The target is thioredoxin from Mollicutes: MVKKITEQEFENERIGTILVDFYADWCGPCKMVSPIVDELSEDNNDIAFRKVNVDEEANLAIRYNVRSIPTLILFKEGKEVDRVVGFAPKQKLQSWLDSHK

The starting binder is an antibody Fv: VH: QVQLVQSGAEVKETGESLNISCKVSGNISTDLIVSWVRQMPGNGLEWMGRIDPDNSAKNYRPSFQGHVTISADKSTSTAYLQWRSLKASDTAMYYCARESPFDEEEGEYYEAFDIWGQGTMVTVSS VL: EIVMTQSPLTLPVTPGAPASISCRSSQSLDLFNGNSRLDWYLQKPGQSPQLLIYLASKRASGVPDRFSGSGSGTDFTLKISRVEAEDVGVYYCMQNLRHADFGQGTRLEIK

The predicted pose of the binder on its target:
């Protein structure tokens, strides 16, 4: 299961490859992306998977200009390298992750 | 068939409280999100906020935050829009609408307002 | 807030003629999958709004083929190939990526 993190926890995780799922509890597409991200986390042990509730962590969402949800942001060594805006099926998300390996 | 039935028209005075309702009936999916939309006389549509009745998560347009309260009762499938103290500028038609989360044909989420209530006219006199 | 700007604001049309309404957003509405999350609504006189187009180009159930939507990024168009009397009303574009924002509306009139 993908761990929900705070801004402080995010700042403490700056090493390696990290995927962050920005979501909200009222967001229908987010609810469908969540199980897909859970599956991806089981299939991609070289990536740390995290989720951030934008209503609880507003400053983090502002910092990364998250204007739409869901938004998946891929970080390498603390730097954003790419993002996915909106729902996407597992196969497309896996291909996207693979393109950054 | 899903229907949204709103409470009747209201005539109020400045400073009074008000609670209007939007009851969702019919073949209800578990993925129900309700939005409130204001239309001031002679003006366009203005989204106010939304609520997920299952978990009470809500999202407001910033200009309405603190001015109105959106709530829901999961057991009766009813959403509410509430004012503690009405202003004359609250005179408007208020609609509730359901967000449609999934298009099976497109395999895509789009959250369009596919079903609307009939509207509740609120008139506030000073 | 994403600003949604429609043009024209009033559109007089001869019955049977085509009509075109423009909507511009202050930010891209594009999704990863290539769709754009832009809706069109019609409010007929004295009625609640009704959904016409979702995802920029998809017709909602029961909407006639004469309505079509197109566009991507920040520029979107609703077209009516042959305007009928029942098409009179106010047309709104809307985006709903996180907060919902409507355009100011386009009043379609028969002249």
């Amino acid at each position: 299961m993908v761990k929900k993190i705070t801004e402080q926890e995010f700042e403490n995780e700056r090493i390696g490859t990290i995927l962050v799922d920005f979501y909200a509890d009222w967001c229908g597409p987010c609810k469908m992306v969540s199980p897909i991200v859970d599956e991806l986390s089981e299939d991609n042990n070289d990536i740390a998977f995290r989720k951030v509730n934008v209503d609880e962590e507003a400053n983090l969402a502002i910092r990364y200009n998250v204007r739409s949800i869901p938004t998946l942001i891929l970080f390498k060594e603390g730097k954003e390298v790419d993002r996915v805006v909106g729902f996407a099926p597992k196969q497309k998300l896996q291909s996207w992750l693979d393109s950054h390996k | 068939q899903v229907q949204l039935v709103q409470s009747g028209a209201e005539v109020k005075e400045t400073g009074e409280s008000l609670n209007i309702s939007c009851k969702v009936s019919g073949n209800i999916s578990t993925d129900l999100i309700v939005s409130w939309v204001r239309q001031m006389p002679g003006n366009g549509l203005e989204w106010m906020g939304r609520i997920d009745p299952d978990n009470s998560a809500k999202n407001y347009r910033p200009s309405f935050q603190g001015h109105v309260t959106i709530s829901a009762d999961k057991s009766t499938s009813t959403a509410y829009l509430q004012w503690r103290s009405l202003k004359a500028s609250d005179t408007a038609m208020y609609y509730c609408a359901r967000e449609s989360p999934f298009d099976e044909e497109e395999g895509e989420y789009y959250e369009a307002f596919d079903i609307w209530g009939q509207g509740t006219m609120v008139t506030v006199s000073s | 807030e994403i600003v949604m700007t429609q043009s024209p604001l009033t559109l007089p049309v001869t019955p049977g003629a085509p009509a075109s309404i423009s909507c511009r957003s202050s930010q891209s509405l594009d999704l990863f999958n290539g769709n754009s999350r832009l809706d069109w609504y019609l409010q007929k006189p004295g009625q609640s709004p009704q959904l016409l187009i979702y995802l920029a180009s998809k017709r909602a159930s029961g909407v006639p083929d004469r309505f079509s939507g197109s566009g991507s990024g920040t520029d979107f168009t609703l077209k009516i190939s042959r305007v009928e009397a029942e098409d009179v009303g106010v047309y709104y574009c809307m985006q709903n990526l996180r907060h919902a924002d409507f355009g100011q509306g386009t009043r379609l009139e028969i002249k």

The site spans thioredoxin's active-site stretch, D25 to M32, the loop from V66 to I69, and a patch formed by V84 to A88 with K92 and W96. Binder residues are marked VH or VL and numbered sequentially along each chain. All structures and changes in binding here come from computation, with nothing measured. Each round starts from the parent, the best design so far.

## Round 1: VH 52

Problem: What does VH D52L do in CDR-H2?

Solution: It comes out behind in the prediction. Leucine still rests against target W26 but cannot form aspartate's salt bridge with target K31. Nearby, VH N55 loses its hydrogen bond to the target's D25 backbone. These polar links probably matter more than added hydrophobic surface.

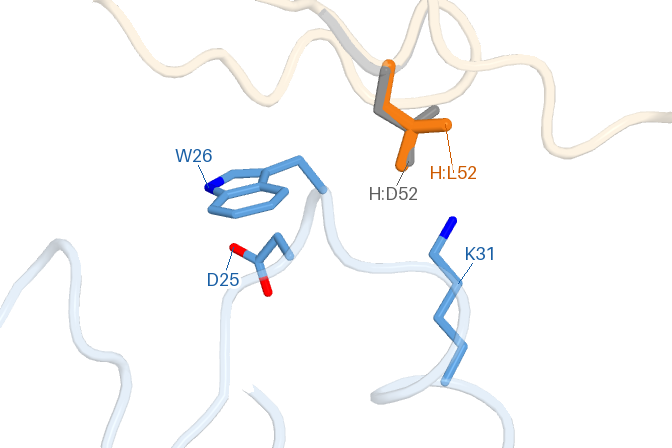
VH D52L beside target D25, W26 and K31, with the old side chain gray, the new one orange and the target blue. Only one of the repeated predictions is pictured each time, with dashes for its possible hydrogen bonds; only those that persist from model to model count as bonds in the text.

## Round 2: VH 59

Problem: How does VH N59V fare in the same loop?

Solution: The modelled interface deteriorates. Asparagine and valine both lie against target W26, so the contacts leave the loss unexplained.

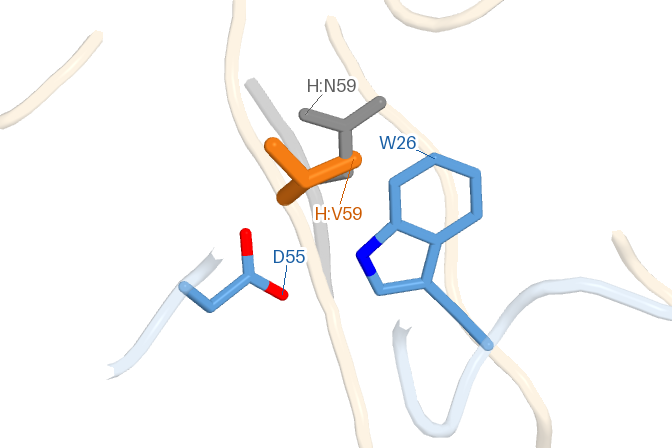
VH N59V with target W26 and D55.

## Round 3: VH 52 again

Problem: What if VH D52G removes the side chain altogether?

Solution: The variant falls far behind in the prediction, with no reliable placement on the target. Glycine cannot supply the charge that paired with target K31 or the side chain that met W26, and it may also loosen the loop.

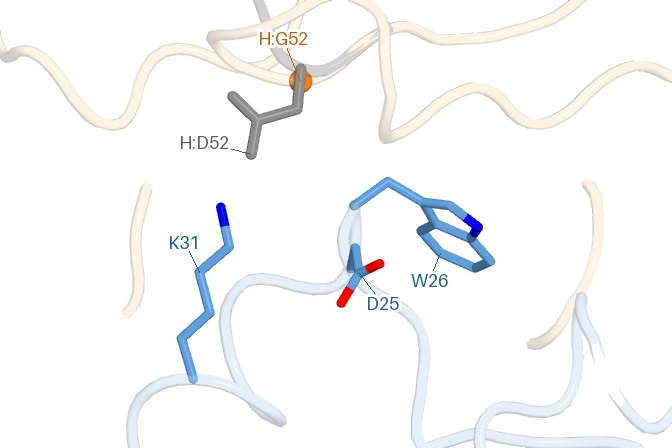
VH D52G laid onto the parent's pose, near target D25, W26 and K31.

## Round 4: VL 32

Problem: What follows from VL F32Q in CDR-L1?

Solution: The modelled interface deteriorates sharply, and the binder's position becomes uncertain. Phenylalanine nestles against target V84, A88 and W96 while its backbone hydrogen-bonds to that of V85. Polar glutamine is probably a poor match for this hydrophobic patch.

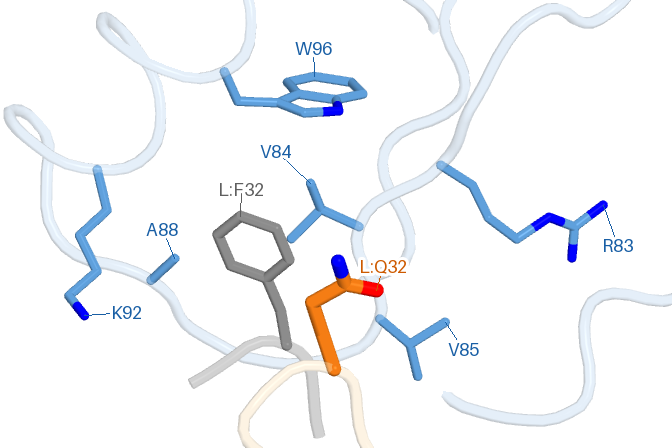
VL F32Q among target V84, V85, A88, K92 and W96.

## Round 5: CDR-L1 and CDR-L3

Problem: How do VL Q27F, D30L, L31Q and L97I fare together?

Solution: They come out far behind in the prediction, which yields no trustworthy complex. In the parent, VL L97 leans on target S68, while the other three only graze target R67, V85 or G86. No single swap can be blamed.

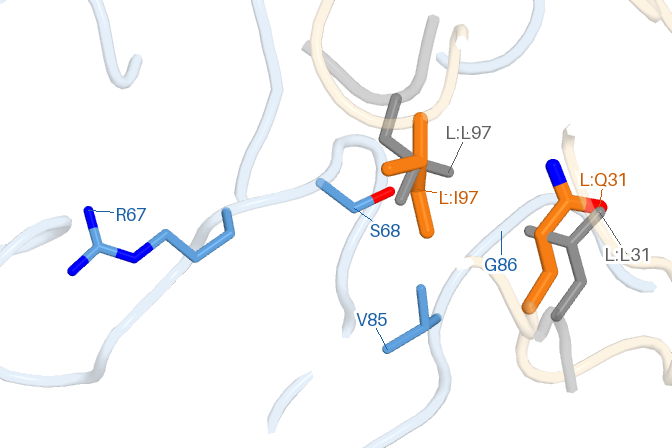
VL L97I and L31Q laid onto the parent's pose, with target R67, S68, V85 and G86.

## Round 6: VL 27

Problem: What does VL Q27D do in CDR-L1?

Solution: The modelled interface improves. Glutamine hardly reaches target R67, whereas aspartate sits against it and forms a salt bridge. Pairing opposite charges is the likely gain, and the swap joins the parent.

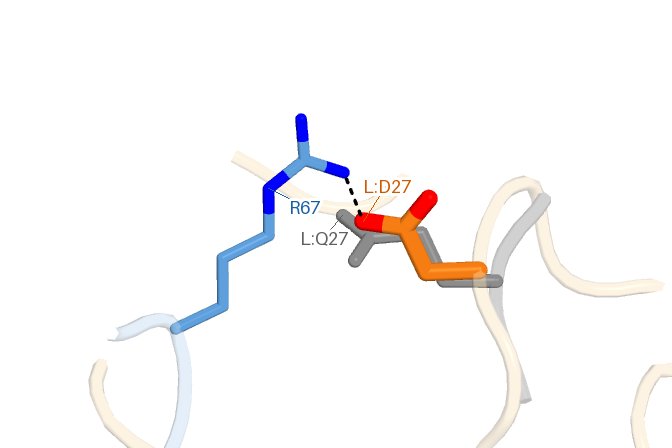
VL Q27D beside target R67.

## Round 7: VL 98

Problem: What happens with VL R98M in CDR-L3?

Solution: It comes out ahead in the prediction and is kept. Arginine contacts target W26, V54 and R67 and hydrogen-bonds to the V66 backbone. Methionine gives up that bond but settles among W26, V66, R67, S68 and I69. Meanwhile, VL L97 trades a backbone hydrogen bond with target I69 for one with S68. A flexible, uncharged side chain plausibly suits a partly hydrophobic surface beside positive R67.

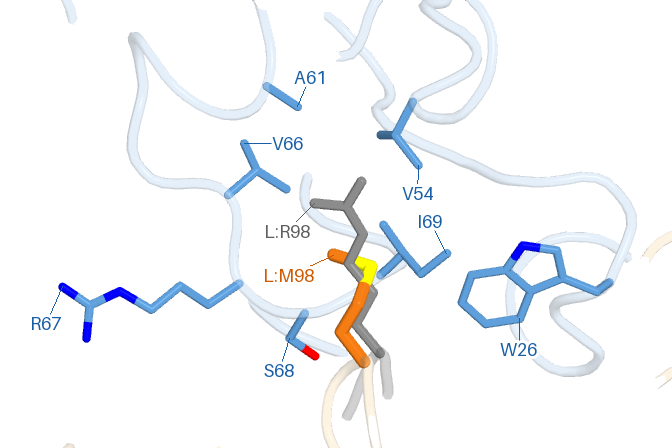
VL R98M with target W26, V54 and V66 to I69.

## Round 8: VH 59 again

Problem: Where does VH N59G leave the design?

Solution: About level in the prediction, so the parent stays. Glycine only brushes target W26, and VL M98 loses touch with W26 and V66. However, VH D52 now meets W26 and VL I2 meets target R67, shifts that may offset the losses.

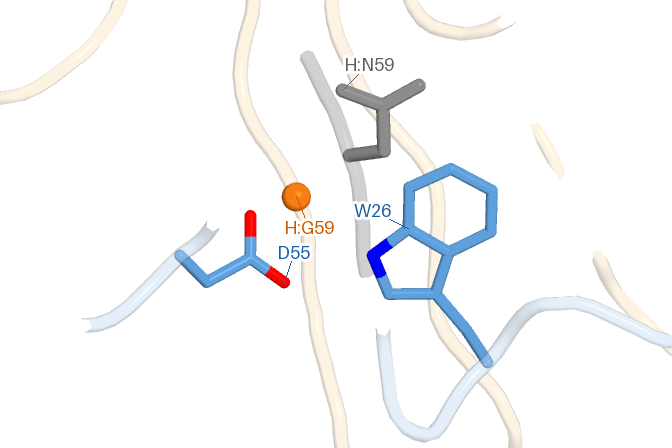
VH N59G near target W26 and D55.

## Round 9: VH 57

Problem: What is the effect of VH A57P in CDR-H2?

Solution: The modelled interface deteriorates. Proline keeps alanine's contacts with target D25 and W26, but hydrogen bonds vanish between VH N55 and target D25 and between VL L97 and target S68. Its rigid ring may bend the loop and shift the fit.

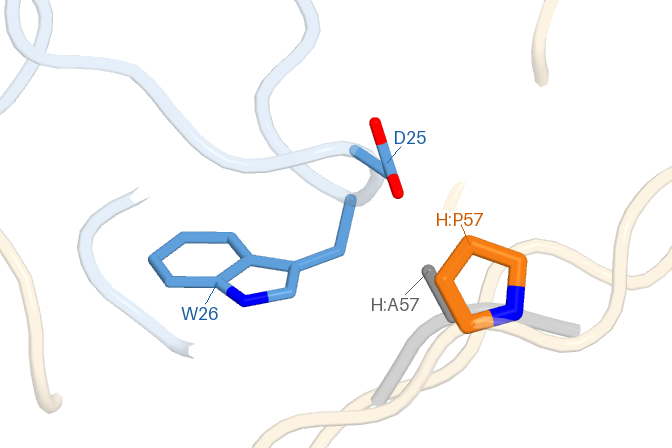
VH A57P beside target D25 and W26.

## Round 10: CDR-H2 and CDR-H3

Problem: What comes of combining VH P53V, P101Y, F102Y and Y109V?

Solution: The set comes out ahead in the prediction, and all four carry forward. VH Y101 lies against target G28 and M32, where proline had no lasting contact, and VH Y102 skims M32. VH V109 keeps target P29 and M32 while exchanging G28 for F87. VH V53 stays off the target, and VH D31 gains a salt bridge to target K31. Fuller coverage of hydrophobic M32 may help, but no swap can be credited alone.

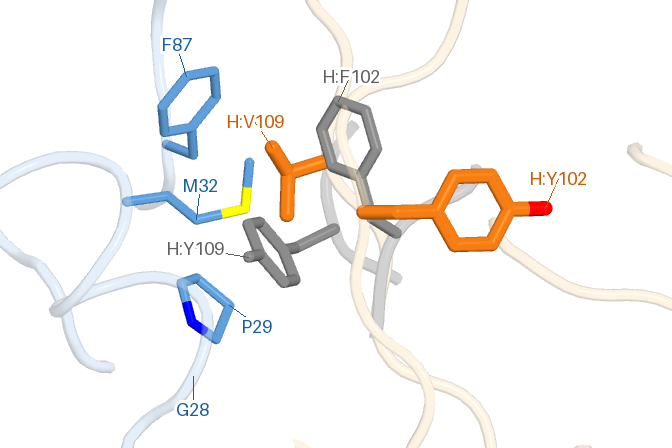
VH Y109V and F102Y with target G28, P29, M32 and F87.

## Round 11: VL 33

Problem: How does VL N33G fare in CDR-L1?

Solution: The modelled interface is essentially unchanged, and asparagine stays. It only grazes target F87, A88, P89 and K92 in this parent, so glycine, with no persistent contact, seems to give up little.

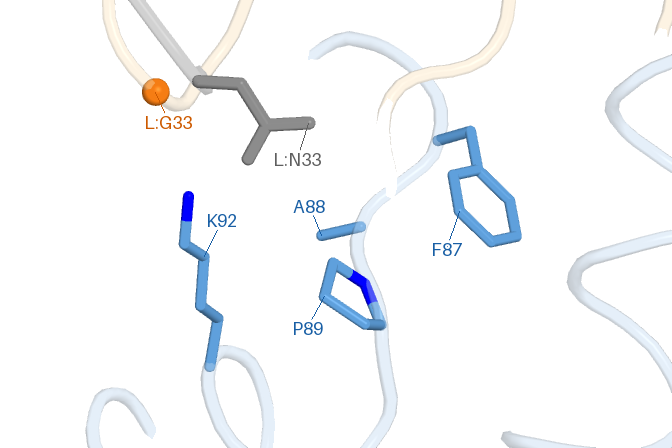
VL N33G near target F87, A88, P89 and K92.

## Round 12: CDR-H3 and CDR-L1

Problem: What do VH Y101W and G107R do alongside VL D27Y and F32L?

Solution: They land far behind in the prediction. VL Y27 touches target R67 without the salt bridge. VL L32 retains the backbone bond to target V85 but meets K92 in place of W96. VH W101 still covers target G28 and M32, and VH R107 finds no stable partner. The lost charge pair and aromatic contact are plausible causes, though neither is isolated.

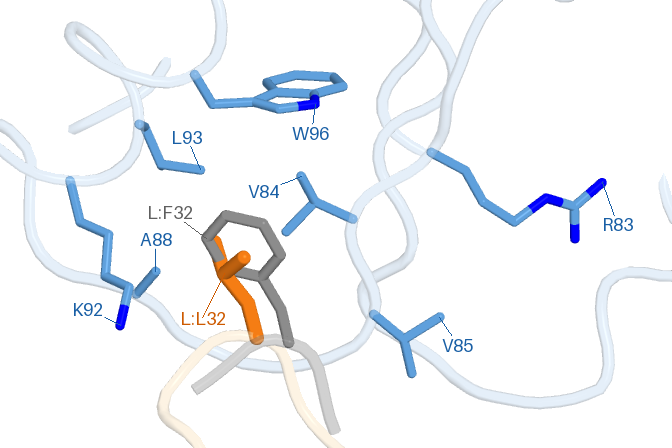
VL F32L among target V84, V85, A88, K92 and W96.

## Round 13: VH 58

Problem: What does VH K58R do in CDR-H2?

Solution: It draws roughly level in the prediction and is not adopted. Both side chains are positive and make only glancing contact with target W26 and D55, which may explain the tie.

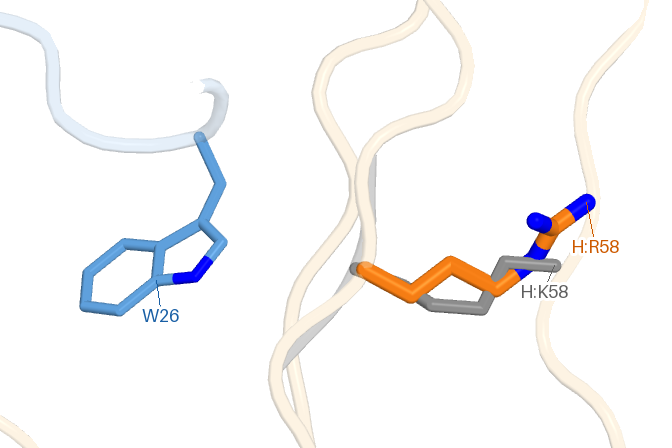
VH K58R beside target W26.

## Round 14: CDR-H2, CDR-H3 and CDR-L1

Problem: How do VH D52N, N59S and Y101R fare with VL D27S?

Solution: The modelled interface deteriorates greatly. The salt bridges from VH D52 to target K31 and from VL D27 to target R67 give way to hydrogen bonds, to the target's D25 backbone and R67 respectively. VH S59 still meets target W26, while VH R101 keeps M32 but loses G28. Removing acids and adding a base probably suits this site poorly, though the effects cannot be separated.

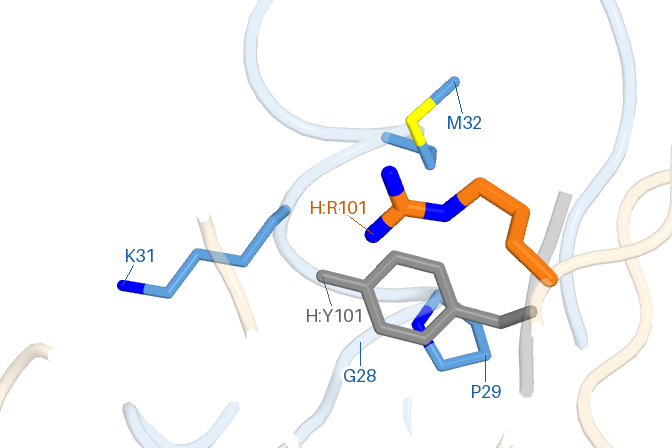
VH Y101R with target G28, P29, K31 and M32.

## Round 15: VH 107

Problem: What happens with VH G107D in CDR-H3?

Solution: It comes out ahead in the prediction and is kept. Glycine lightly brushes target F87 and P89, and aspartate makes no lasting contact, so the contacts do not explain the gain. A steadier loop or longer-range attraction is possible.

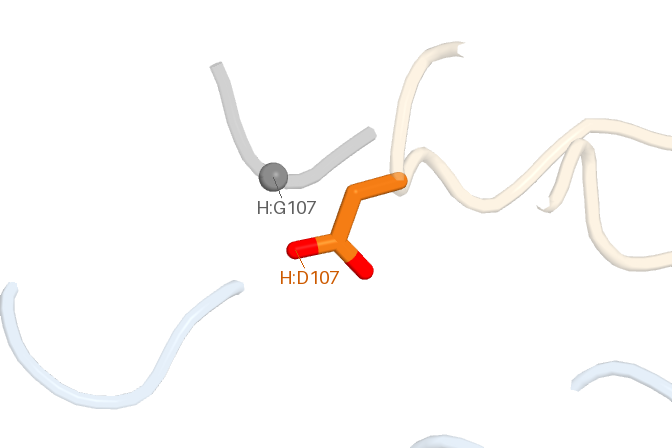
VH G107D, with the old binder laid onto the new pose.

## What this target wants

The best design combines VH P53V, P101Y, F102Y, G107D and Y109V with VL Q27D and R98M. Its interface is modelled with confidence, and it comes out far ahead of the start in the prediction: VH: QVQLVQSGAEVKETGESLNISCKVSGNISTDLIVSWVRQMPGNGLEWMGRIDVDNSAKNYRPSFQGHVTISADKSTSTAYLQWRSLKASDTAMYYCARESYYDEEEDEVYEAFDIWGQGTMVTVSS VL: EIVMTQSPLTLPVTPGAPASISCRSSDSLDLFNGNSRLDWYLQKPGQSPQLLIYLASKRASGVPDRFSGSGSGTDFTLKISRVEAEDVGVYYCMQNLMHADFGQGTRLEIK

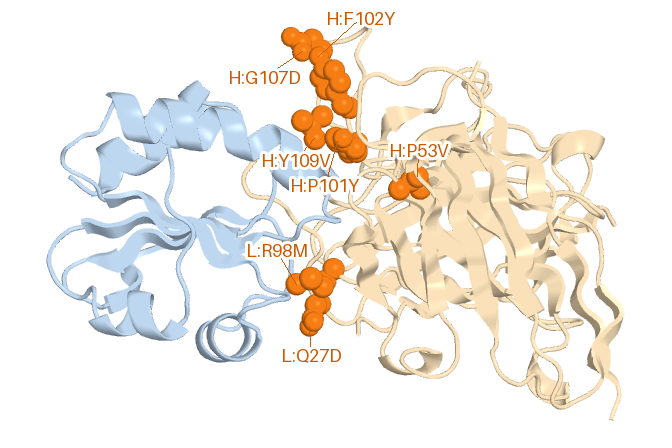
The final complex, with the target pale blue, the binder pale orange and side chains that differ from the start as orange spheres.

The predictions favor acids facing the target's positive residues: VH D31 and D52 at K31, and VL D27 at R67. They also favor aromatic VL F32 against target V84, A88 and W96, and flexible, nonpolar VL M98 between target W26 and I69. As a group, the VH tyrosines at 101 and 102 and valine at 109 suit the surface around target M32.

VH 58 and VL 33 tolerate the swaps tried, and VH 59 accepts glycine but fares worse with valine. The predictions argue against removing the salt-bridging acids, making VL 32 polar, or placing proline at VH 57.